A binder for this site had to cover a greasy patch of helical surface while accommodating the charges around it. The target, a PEGA domain-containing protein from Ruficoccus, presented the nonpolar side chains of M133, L134, I137, V158 and I162 and the ring of Y130, alongside D141, R144, E145, K155 and E159. Burying hydrocarbon is generally favorable, but a charged group stripped of its water needs a new partner.

Target sequence: MFKKVNLLVPALLISVFATGCSTFEKGSPEAVEVQSFPPGANVYVNGDLVGQTPYTVELGRKSTATVEVEKDGYRTKTVSVAPIENENSRDVVQFGLLHEVGYYQSLSPNPISVQLVPNEIPTSRSADQYGEMLELISVVDQQRESGQIDPVEHKYKVEKIIEFYTE

Starting binder: MSDKEFQELLDELKKKMGGPPGPNFADFIKLLYEKIKKRHKGDAEKANEILKAIIESFAEFLKKQ

Predicted structure:
């Protein structure tokens, strides 16, 4: 009788459905590599903290995800990771189970590589670029002197300030 | 200013950035400015022009690393 099926069958079906439902809703998983400089930036996927750079996150091929790369002293970088047509979609009618699991799609961008922008970099330059540059370098020097940033971050911020005012 | 003098000052800046990192980089740039100004009869506008050219050359060096 149908209703006399033991607990083993329902448990198996739940396990299979849970795995299959995620693949059908979001597509099969793809590894998306997230890198930054400086390293050790927090990685958020759709608002949830998942790790620190360098980090690999598994994302479904059929859905868009918002990836945020956040580190104290730097501007948060937001990247939208979205499906695009892949080589499997070329010259075919996309149909059936393969279409439903995202076989014809890949995620882009992958990898995500971020050069984090120091908070000290302004949005525009004044006419007196030299004086402004030296003031910002002095701020970053004081961050190093107080131990707020390490020597690697100090050098990076100084270089970015110089590059900004000489572009 | 001579090409030799310019290259010497640029090399001082490269050495400061390439050596042990220190918390006084802005102070080093200010000292370089005062050195240039002293060499050019205290002319602040001339010293600014020369230092700006040195910083721009240094930025090009950084882009190649």

The binder was a 65-residue minibinder with three helices; below, residues numbered up to 65 are the binder's, and those from 130 upward are the target's. All structures and effects on binding described here were inferred by computation, and none was observed in an experiment. Each variant carried a single substitution and was compared with its parent, the best design up to that point.

## Variant 1: D27P

D27, near the start of the binder's second helix, had no lasting contact with the target. With proline there, the design was less likely to bind, by the model, and could not be placed on the target with confidence. Proline lacks an amide hydrogen and restricts the backbone, so it may have disturbed the neighboring F25 and A26, whose backbone hydrogen-bonded to target D141.

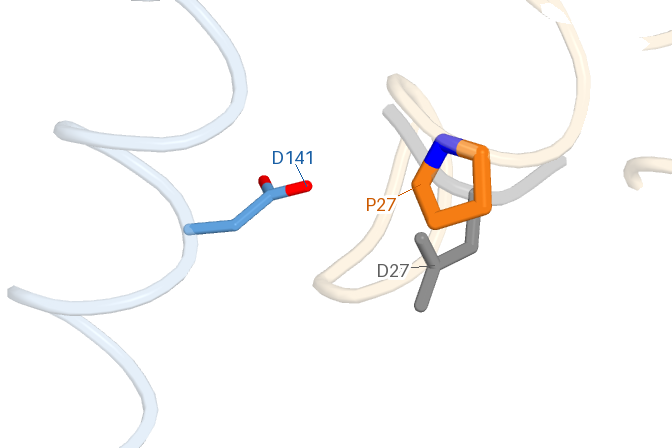
D27P is shown near target D141, with the old side chain in gray, the new one in orange and target residues in blue. Each close-up shows one of several predicted models, with close polar atoms joined by dashes; the text goes by what most predictions agree on, which may be fewer bonds.

## Variant 2: N24L

N24, in the loop just before helix 2, only grazed target D141. The leucine variant ranked worse and had no reliable binding geometry. Asparagine often caps the start of a helix by accepting a hydrogen bond from the backbone, a role that leucine could not have filled.

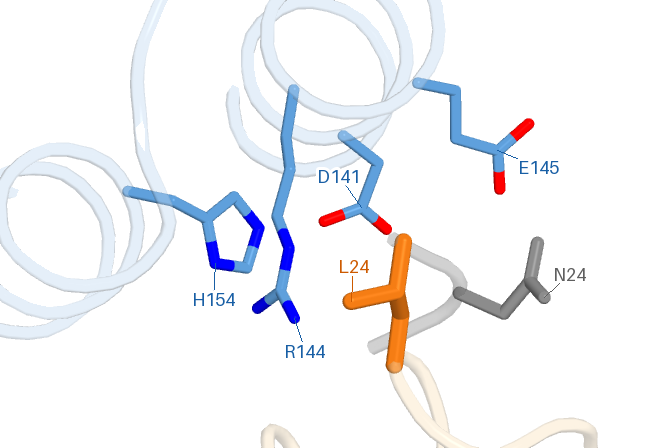
N24L is shown with target D141, R144, E145 and H154.

## Variant 3: F58V

F58, on helix 3, lay against target I162. Exchanging it for valine gave a design expected to be a weaker binder, with an uncertain position on the target. The much shorter side chain probably fell short of I162 and may also have left a gap among the binder's own helices.

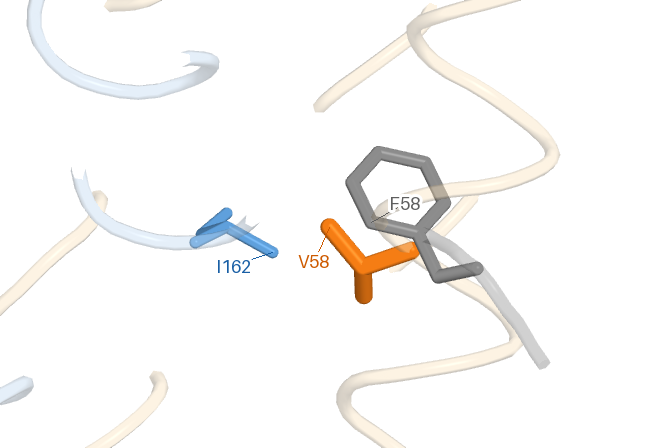
F58V is shown beside target I162.

## Variant 4: M17K

M17, on helix 1, rested on target K155 and V158. By the model, lysine made binding less likely, and no dependable complex emerged. Lysine has similar reach, but it would have brought a positive charge close to K155 and the nonpolar V158, a plausible cost.

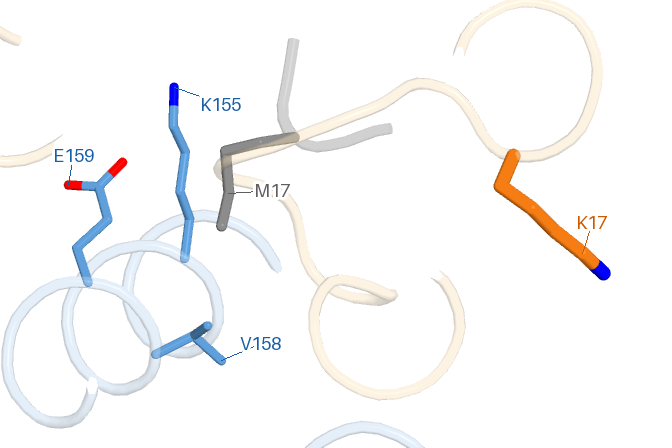
M17K, superposed on the parent's pose, is shown with target K155, V158 and E159.

## Variant 5: F25H

F25, at the start of helix 2, touched target I137 and V158 and hydrogen-bonded to D141 through its backbone. The histidine variant ranked worse than the parent, and its docking was left unresolved. Histidine kept a flat ring, but a smaller and more polar one, which presumably suited these hydrocarbon neighbors poorly.

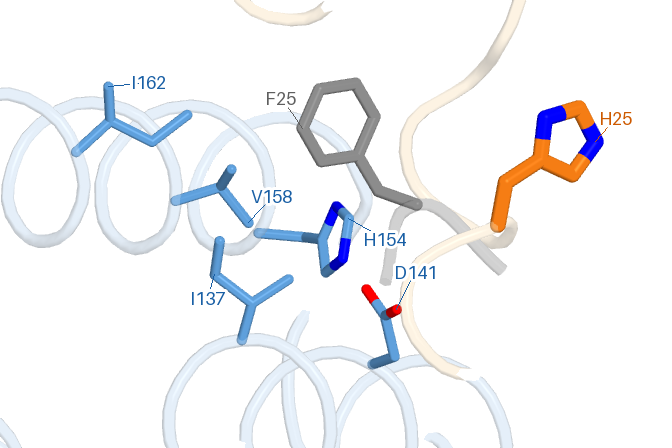
F25H is shown among target I137, D141, H154, V158 and I162.

## Variant 6: L51I

L51, on helix 3, met the ring of target Y130. Its isomer isoleucine was expected to give a weaker binder, and the prediction settled on no trustworthy arrangement. Since the two are about equally hydrophobic, shape was the likelier cause: isoleucine branches next to the backbone and offers less bulk at its far end.

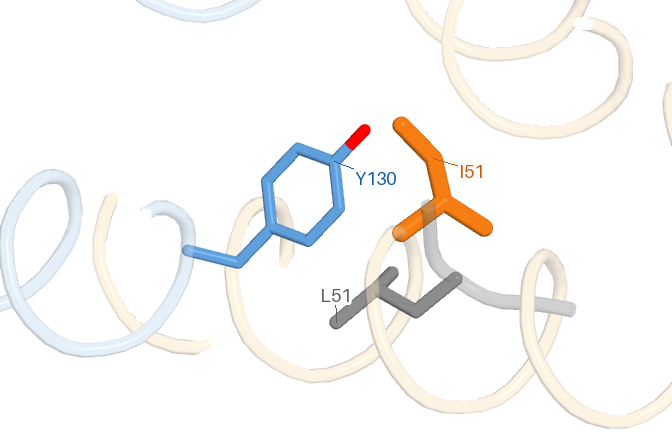
L51I is shown next to target Y130.

## Variant 7: N24G

This substitution removed the side chain of N24, which had brushed target D141. The design was less likely to bind, by the model, and again lacked a credible placement. With both leucine and glycine disfavored, neither bulk nor flexibility seemed to replace asparagine, consistent with its polar group organizing the entry to helix 2.

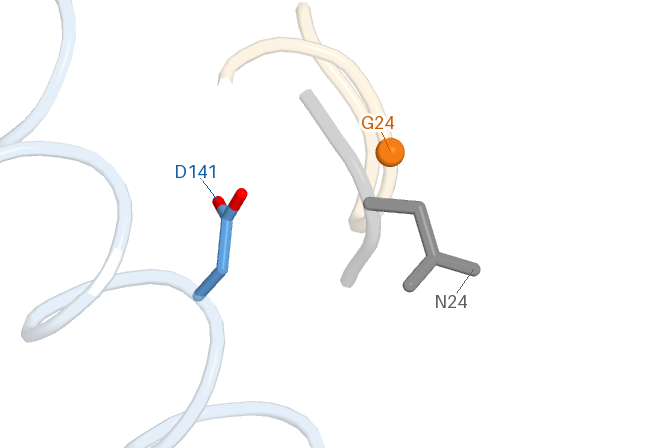
N24G is shown near target D141.

## Variant 8: M17V

Valine replaced M17, the helix 1 residue touching target K155 and V158. The variant ranked worse, with no well-defined bound orientation. Valine was nonpolar but short, whereas lysine had been long but charged; together they suggested that this position needed both reach and an uncharged tip.

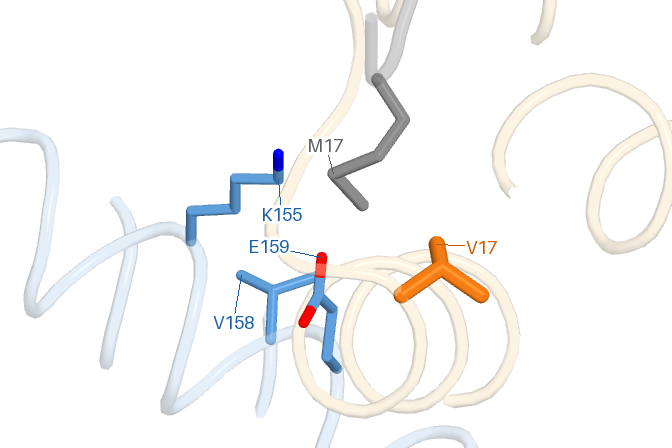
M17V, overlaid on the parent's pose, is shown with target K155, V158 and E159.

## Variant 9: I55L

I55, in the middle of helix 3, contacted target M133. With leucine in its place, the design was expected to be a far stronger binder, and it became the parent. L55 kept M133 and also reached I162. Elsewhere, binder M17 gained target H154, K52 gained T166, and A59 traded T166 for I162. Moving the branch point away from the backbone apparently let the side chain bridge M133 and I162, and leucine's greater liking for helices may have helped.

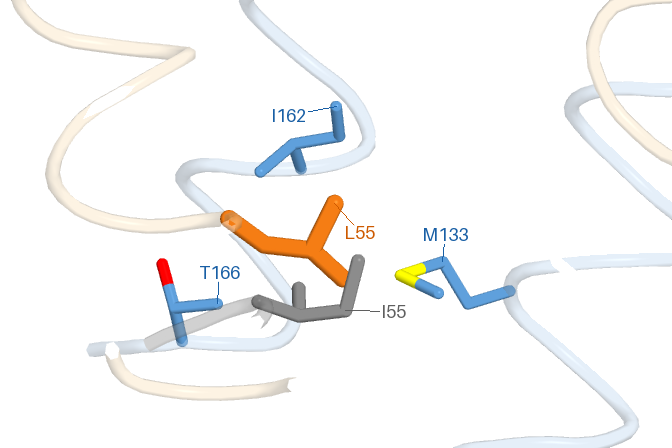
I55L is shown with target M133, I162 and T166.

## Variant 10: L51F

In the new parent, phenylalanine replaced L51, the neighbor of target Y130. By the model, this design was more likely to bind, so it was carried forward with both L55 and F51. The ring touched M133 as well as Y130. Binder P21 gained target R144 and L55 gained T166, although F25 lost I137. A broad aromatic face probably covered the tyrosine and methionine better than leucine or isoleucine could.

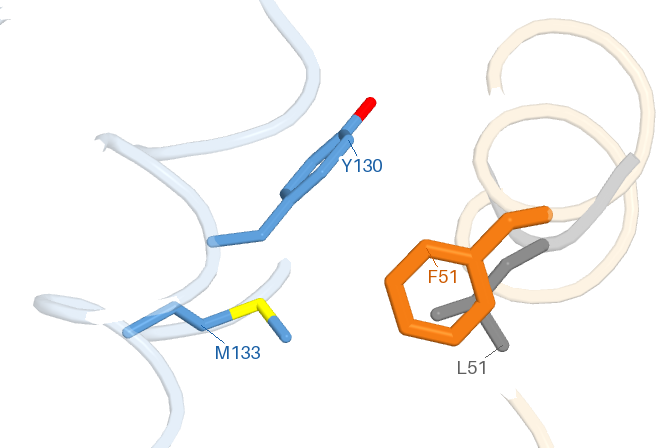
L51F is shown against target Y130 and M133.

## Variant 11: K41P

K41 sat in the loop between helices 2 and 3, without any persistent target contact. The proline variant ranked worse. P41 likewise stayed clear of the target, but binder Y33 lost its contact with Y130. A stiffened loop may have shifted helix 2, though the contacts did not establish the cause.

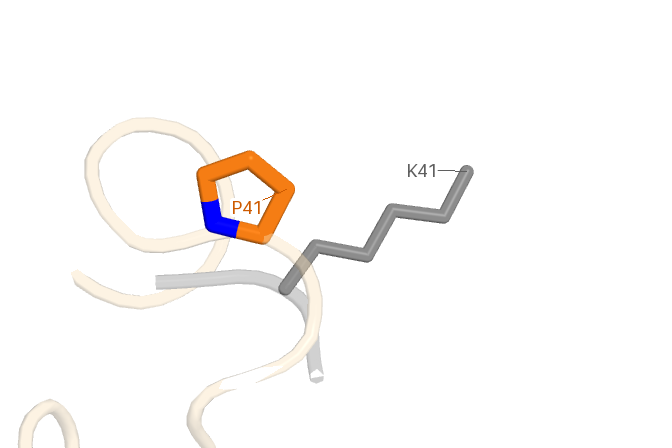
K41P is shown with no target residue close enough to be drawn.

## Variant 12: L55M

L55 in the parent touched target M133, I162 and T166. Methionine there ranked about the same, and leucine was retained. M55 gave up T166 but still spanned M133 and I162. That bridge, shared by leucine and methionine and missing with isoleucine, was probably the important feature of the position.

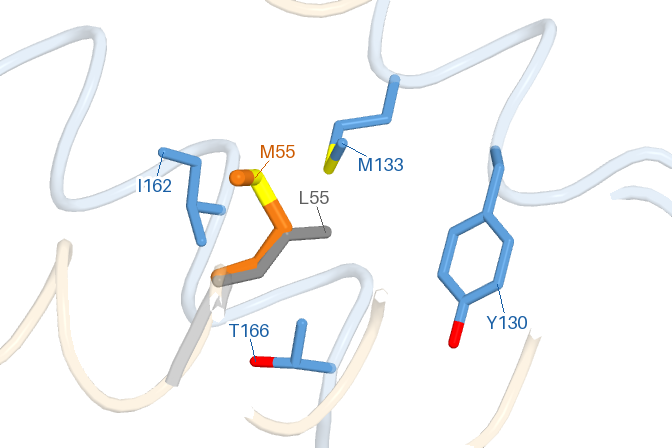
L55M is shown with target Y130, M133, I162 and T166.

## Variant 13: F51M

Methionine was next placed at F51, whose ring lay on target Y130 and M133. The result was expected to be a much weaker binder. M51 only skimmed Y130 and missed M133. The P21 contact with R144 and the L55 contact with T166 disappeared, while F25 regained I137 and I29 picked up Y130. Much of what phenylalanine had brought was thus undone, suggesting that a flexible chain could not stand in for a broad, rigid ring.

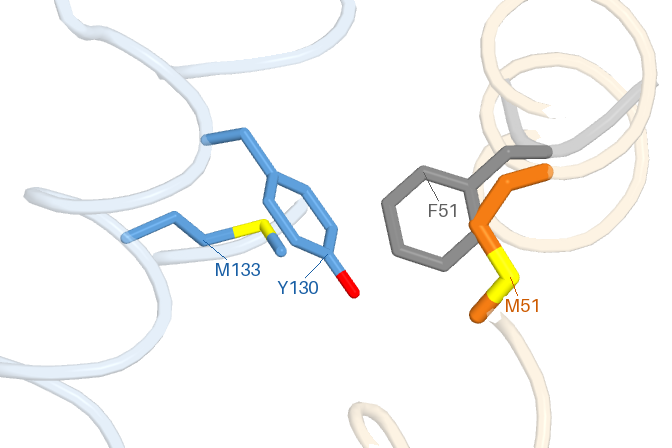
F51M is shown beside target Y130 and M133.

## Variant 14: L62T

L62, near the end of helix 3, nestled against target K155, V158 and E159. Threonine left the design less likely to bind, by the model. T62 held no regular contact, and the binder shifted on the target, separating M17 from K155, P21 from R144 and Y33 from Y130. The small polar side chain probably could not cover V158 and the hydrocarbon stems of the charged residues beside it.

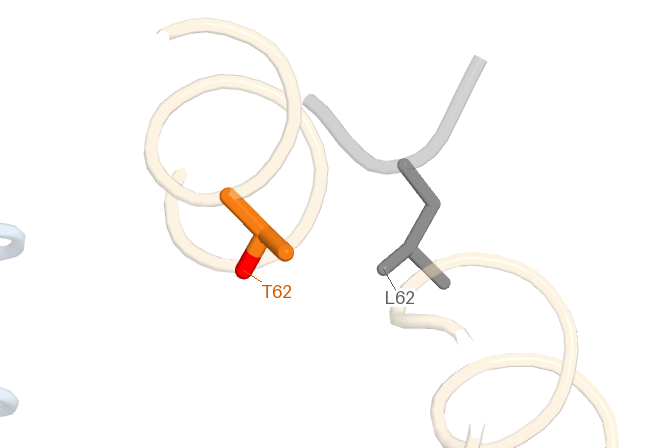
L62T is shown with the parent binder laid onto the new pose and no target residue near enough to be drawn.

## Variant 15: A26R

A26, on helix 2, sat against target I137 and S138, with its backbone hydrogen-bonded to D141. The arginine variant ranked far worse, and no convincing complex was predicted. Although nearby D141 might have offered a salt bridge, there was probably no room for a long side chain where the binder's backbone came so close to the target.

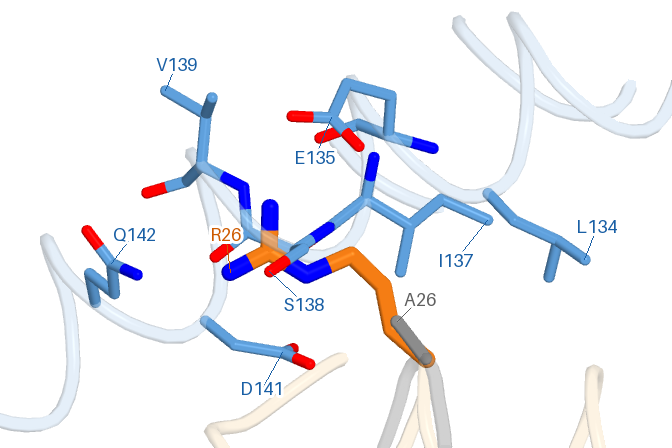
A26R, superposed on the parent's pose, is shown with target L134, E135, I137, S138, V139, D141 and Q142.

## Variant 16: L62I

Isoleucine replaced L62 at its site against target K155, V158 and E159. A weaker binder was expected from this change. I62 retained only K155, while in the binder's first loop P21 lost R144 and P23 lost E145. Isoleucine was as nonpolar as leucine but shared threonine's branching next to the backbone, so shape probably contributed to both results.

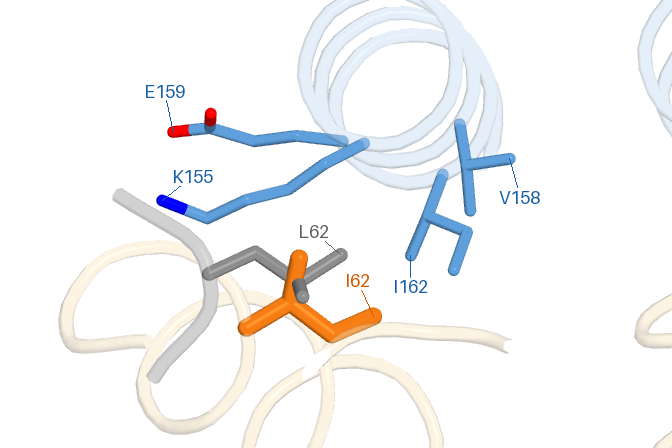
L62I is shown with target K155, V158, E159 and I162.

## Variant 17: N48V

N48, about a turn before F51 on helix 3, made only a glancing contact with target Y130. By the model, the valine variant was far less likely to bind. V48 was just as marginal against Y130, while F51 lost M133 and P21 lost R144. Valine may have nudged the neighboring ring out of place, but its own contacts did not explain so large an effect.

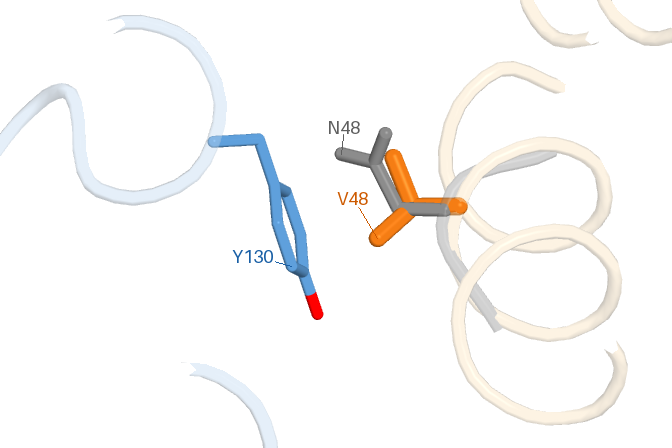
N48V is shown near target Y130.

## Variant 18: F25Y

Tyrosine added a hydroxyl to F25, which in this parent touched target V158 and hydrogen-bonded to D141 through its backbone. The design ranked far worse. Y25 kept both interactions and added H154 and K155, but binder M17 lost K155 and V158, and P21 lost R144. The longer ring appeared to displace M17, so its new contacts came at a neighbor's expense. As with histidine, a polar group on this ring seemed poorly accommodated.

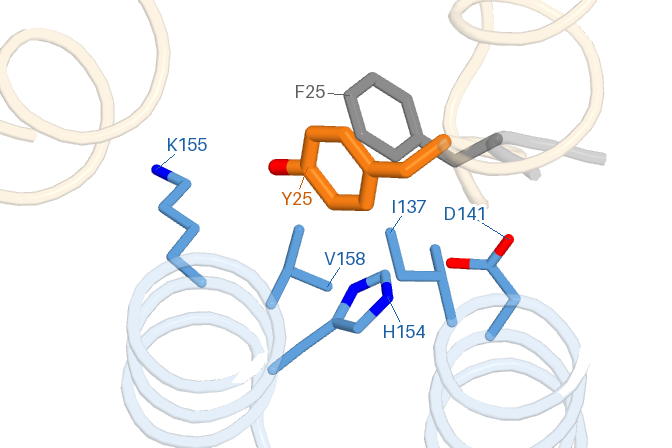
F25Y is shown among target I137, D141, H154, K155 and V158.

## Variant 19: A26L

Leucine took the place of A26, the residue close against target I137, S138 and D141. This design was expected to be a far weaker binder, and its placement could not be trusted. Because nonpolar leucine and charged arginine fared alike, size was the likely problem: either could have pushed the backbone away from D141.

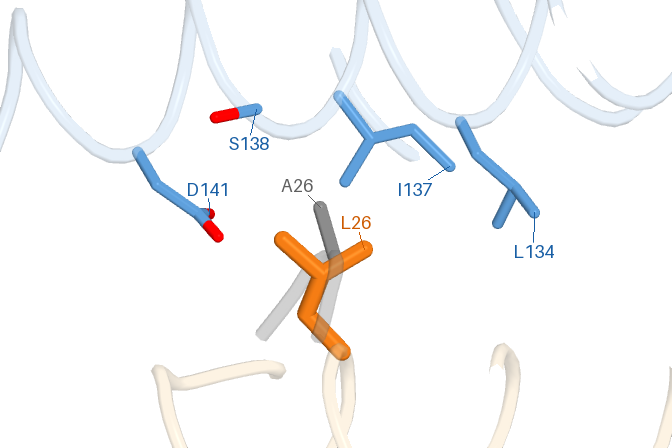
A26L is shown with target L134, I137, S138 and D141.

## The final design and the site's preferences

The best design overall was variant 10, carrying I55L+L51F. It ranked far better than the starting binder, and its interface was predicted with confidence.

Final binder: MSDKEFQELLDELKKKMGGPPGPNFADFIKLLYEKIKKRHKGDAEKANEIFKAILESFAEFLKKQ

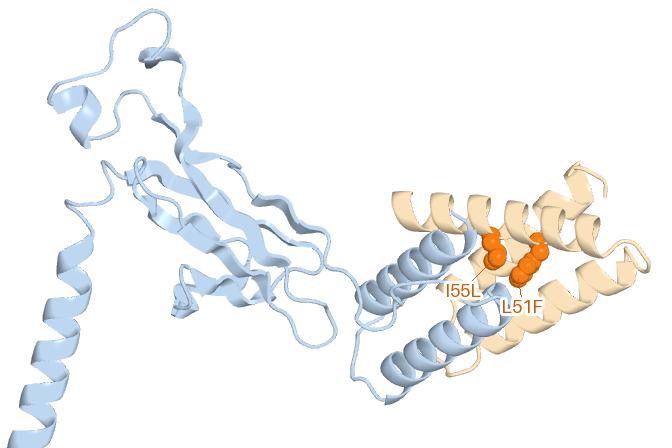
The whole final complex is shown with the target in pale blue, the binder in pale orange and the side chains that differ from the start as orange spheres.

The predictions favored closely fitted nonpolar side chains along helix 3: an aromatic ring at 51 against target Y130 and M133, leucine or methionine at 55 bridging M133 and I162, phenylalanine at 58 on I162, and leucine at 62 against K155, V158 and E159. From helix 1, they favored the long, uncharged M17 against H154, K155 and V158. At the start of helix 2, where the backbone hydrogen-bonded to D141, they favored asparagine at 24, phenylalanine at 25 and a side chain as small as alanine at 26.

The changes to avoid, on these predictions, were bulk at 26, a polar ring at 25, a positive charge at 17 and proline at 27 or 41. So were side chains branched next to the backbone, which ranked below the alternatives at 17, 48, 51, 55, 58 and 62. Across this site, the model favored hydrophobic side chains only where their shape and reach matched the space available.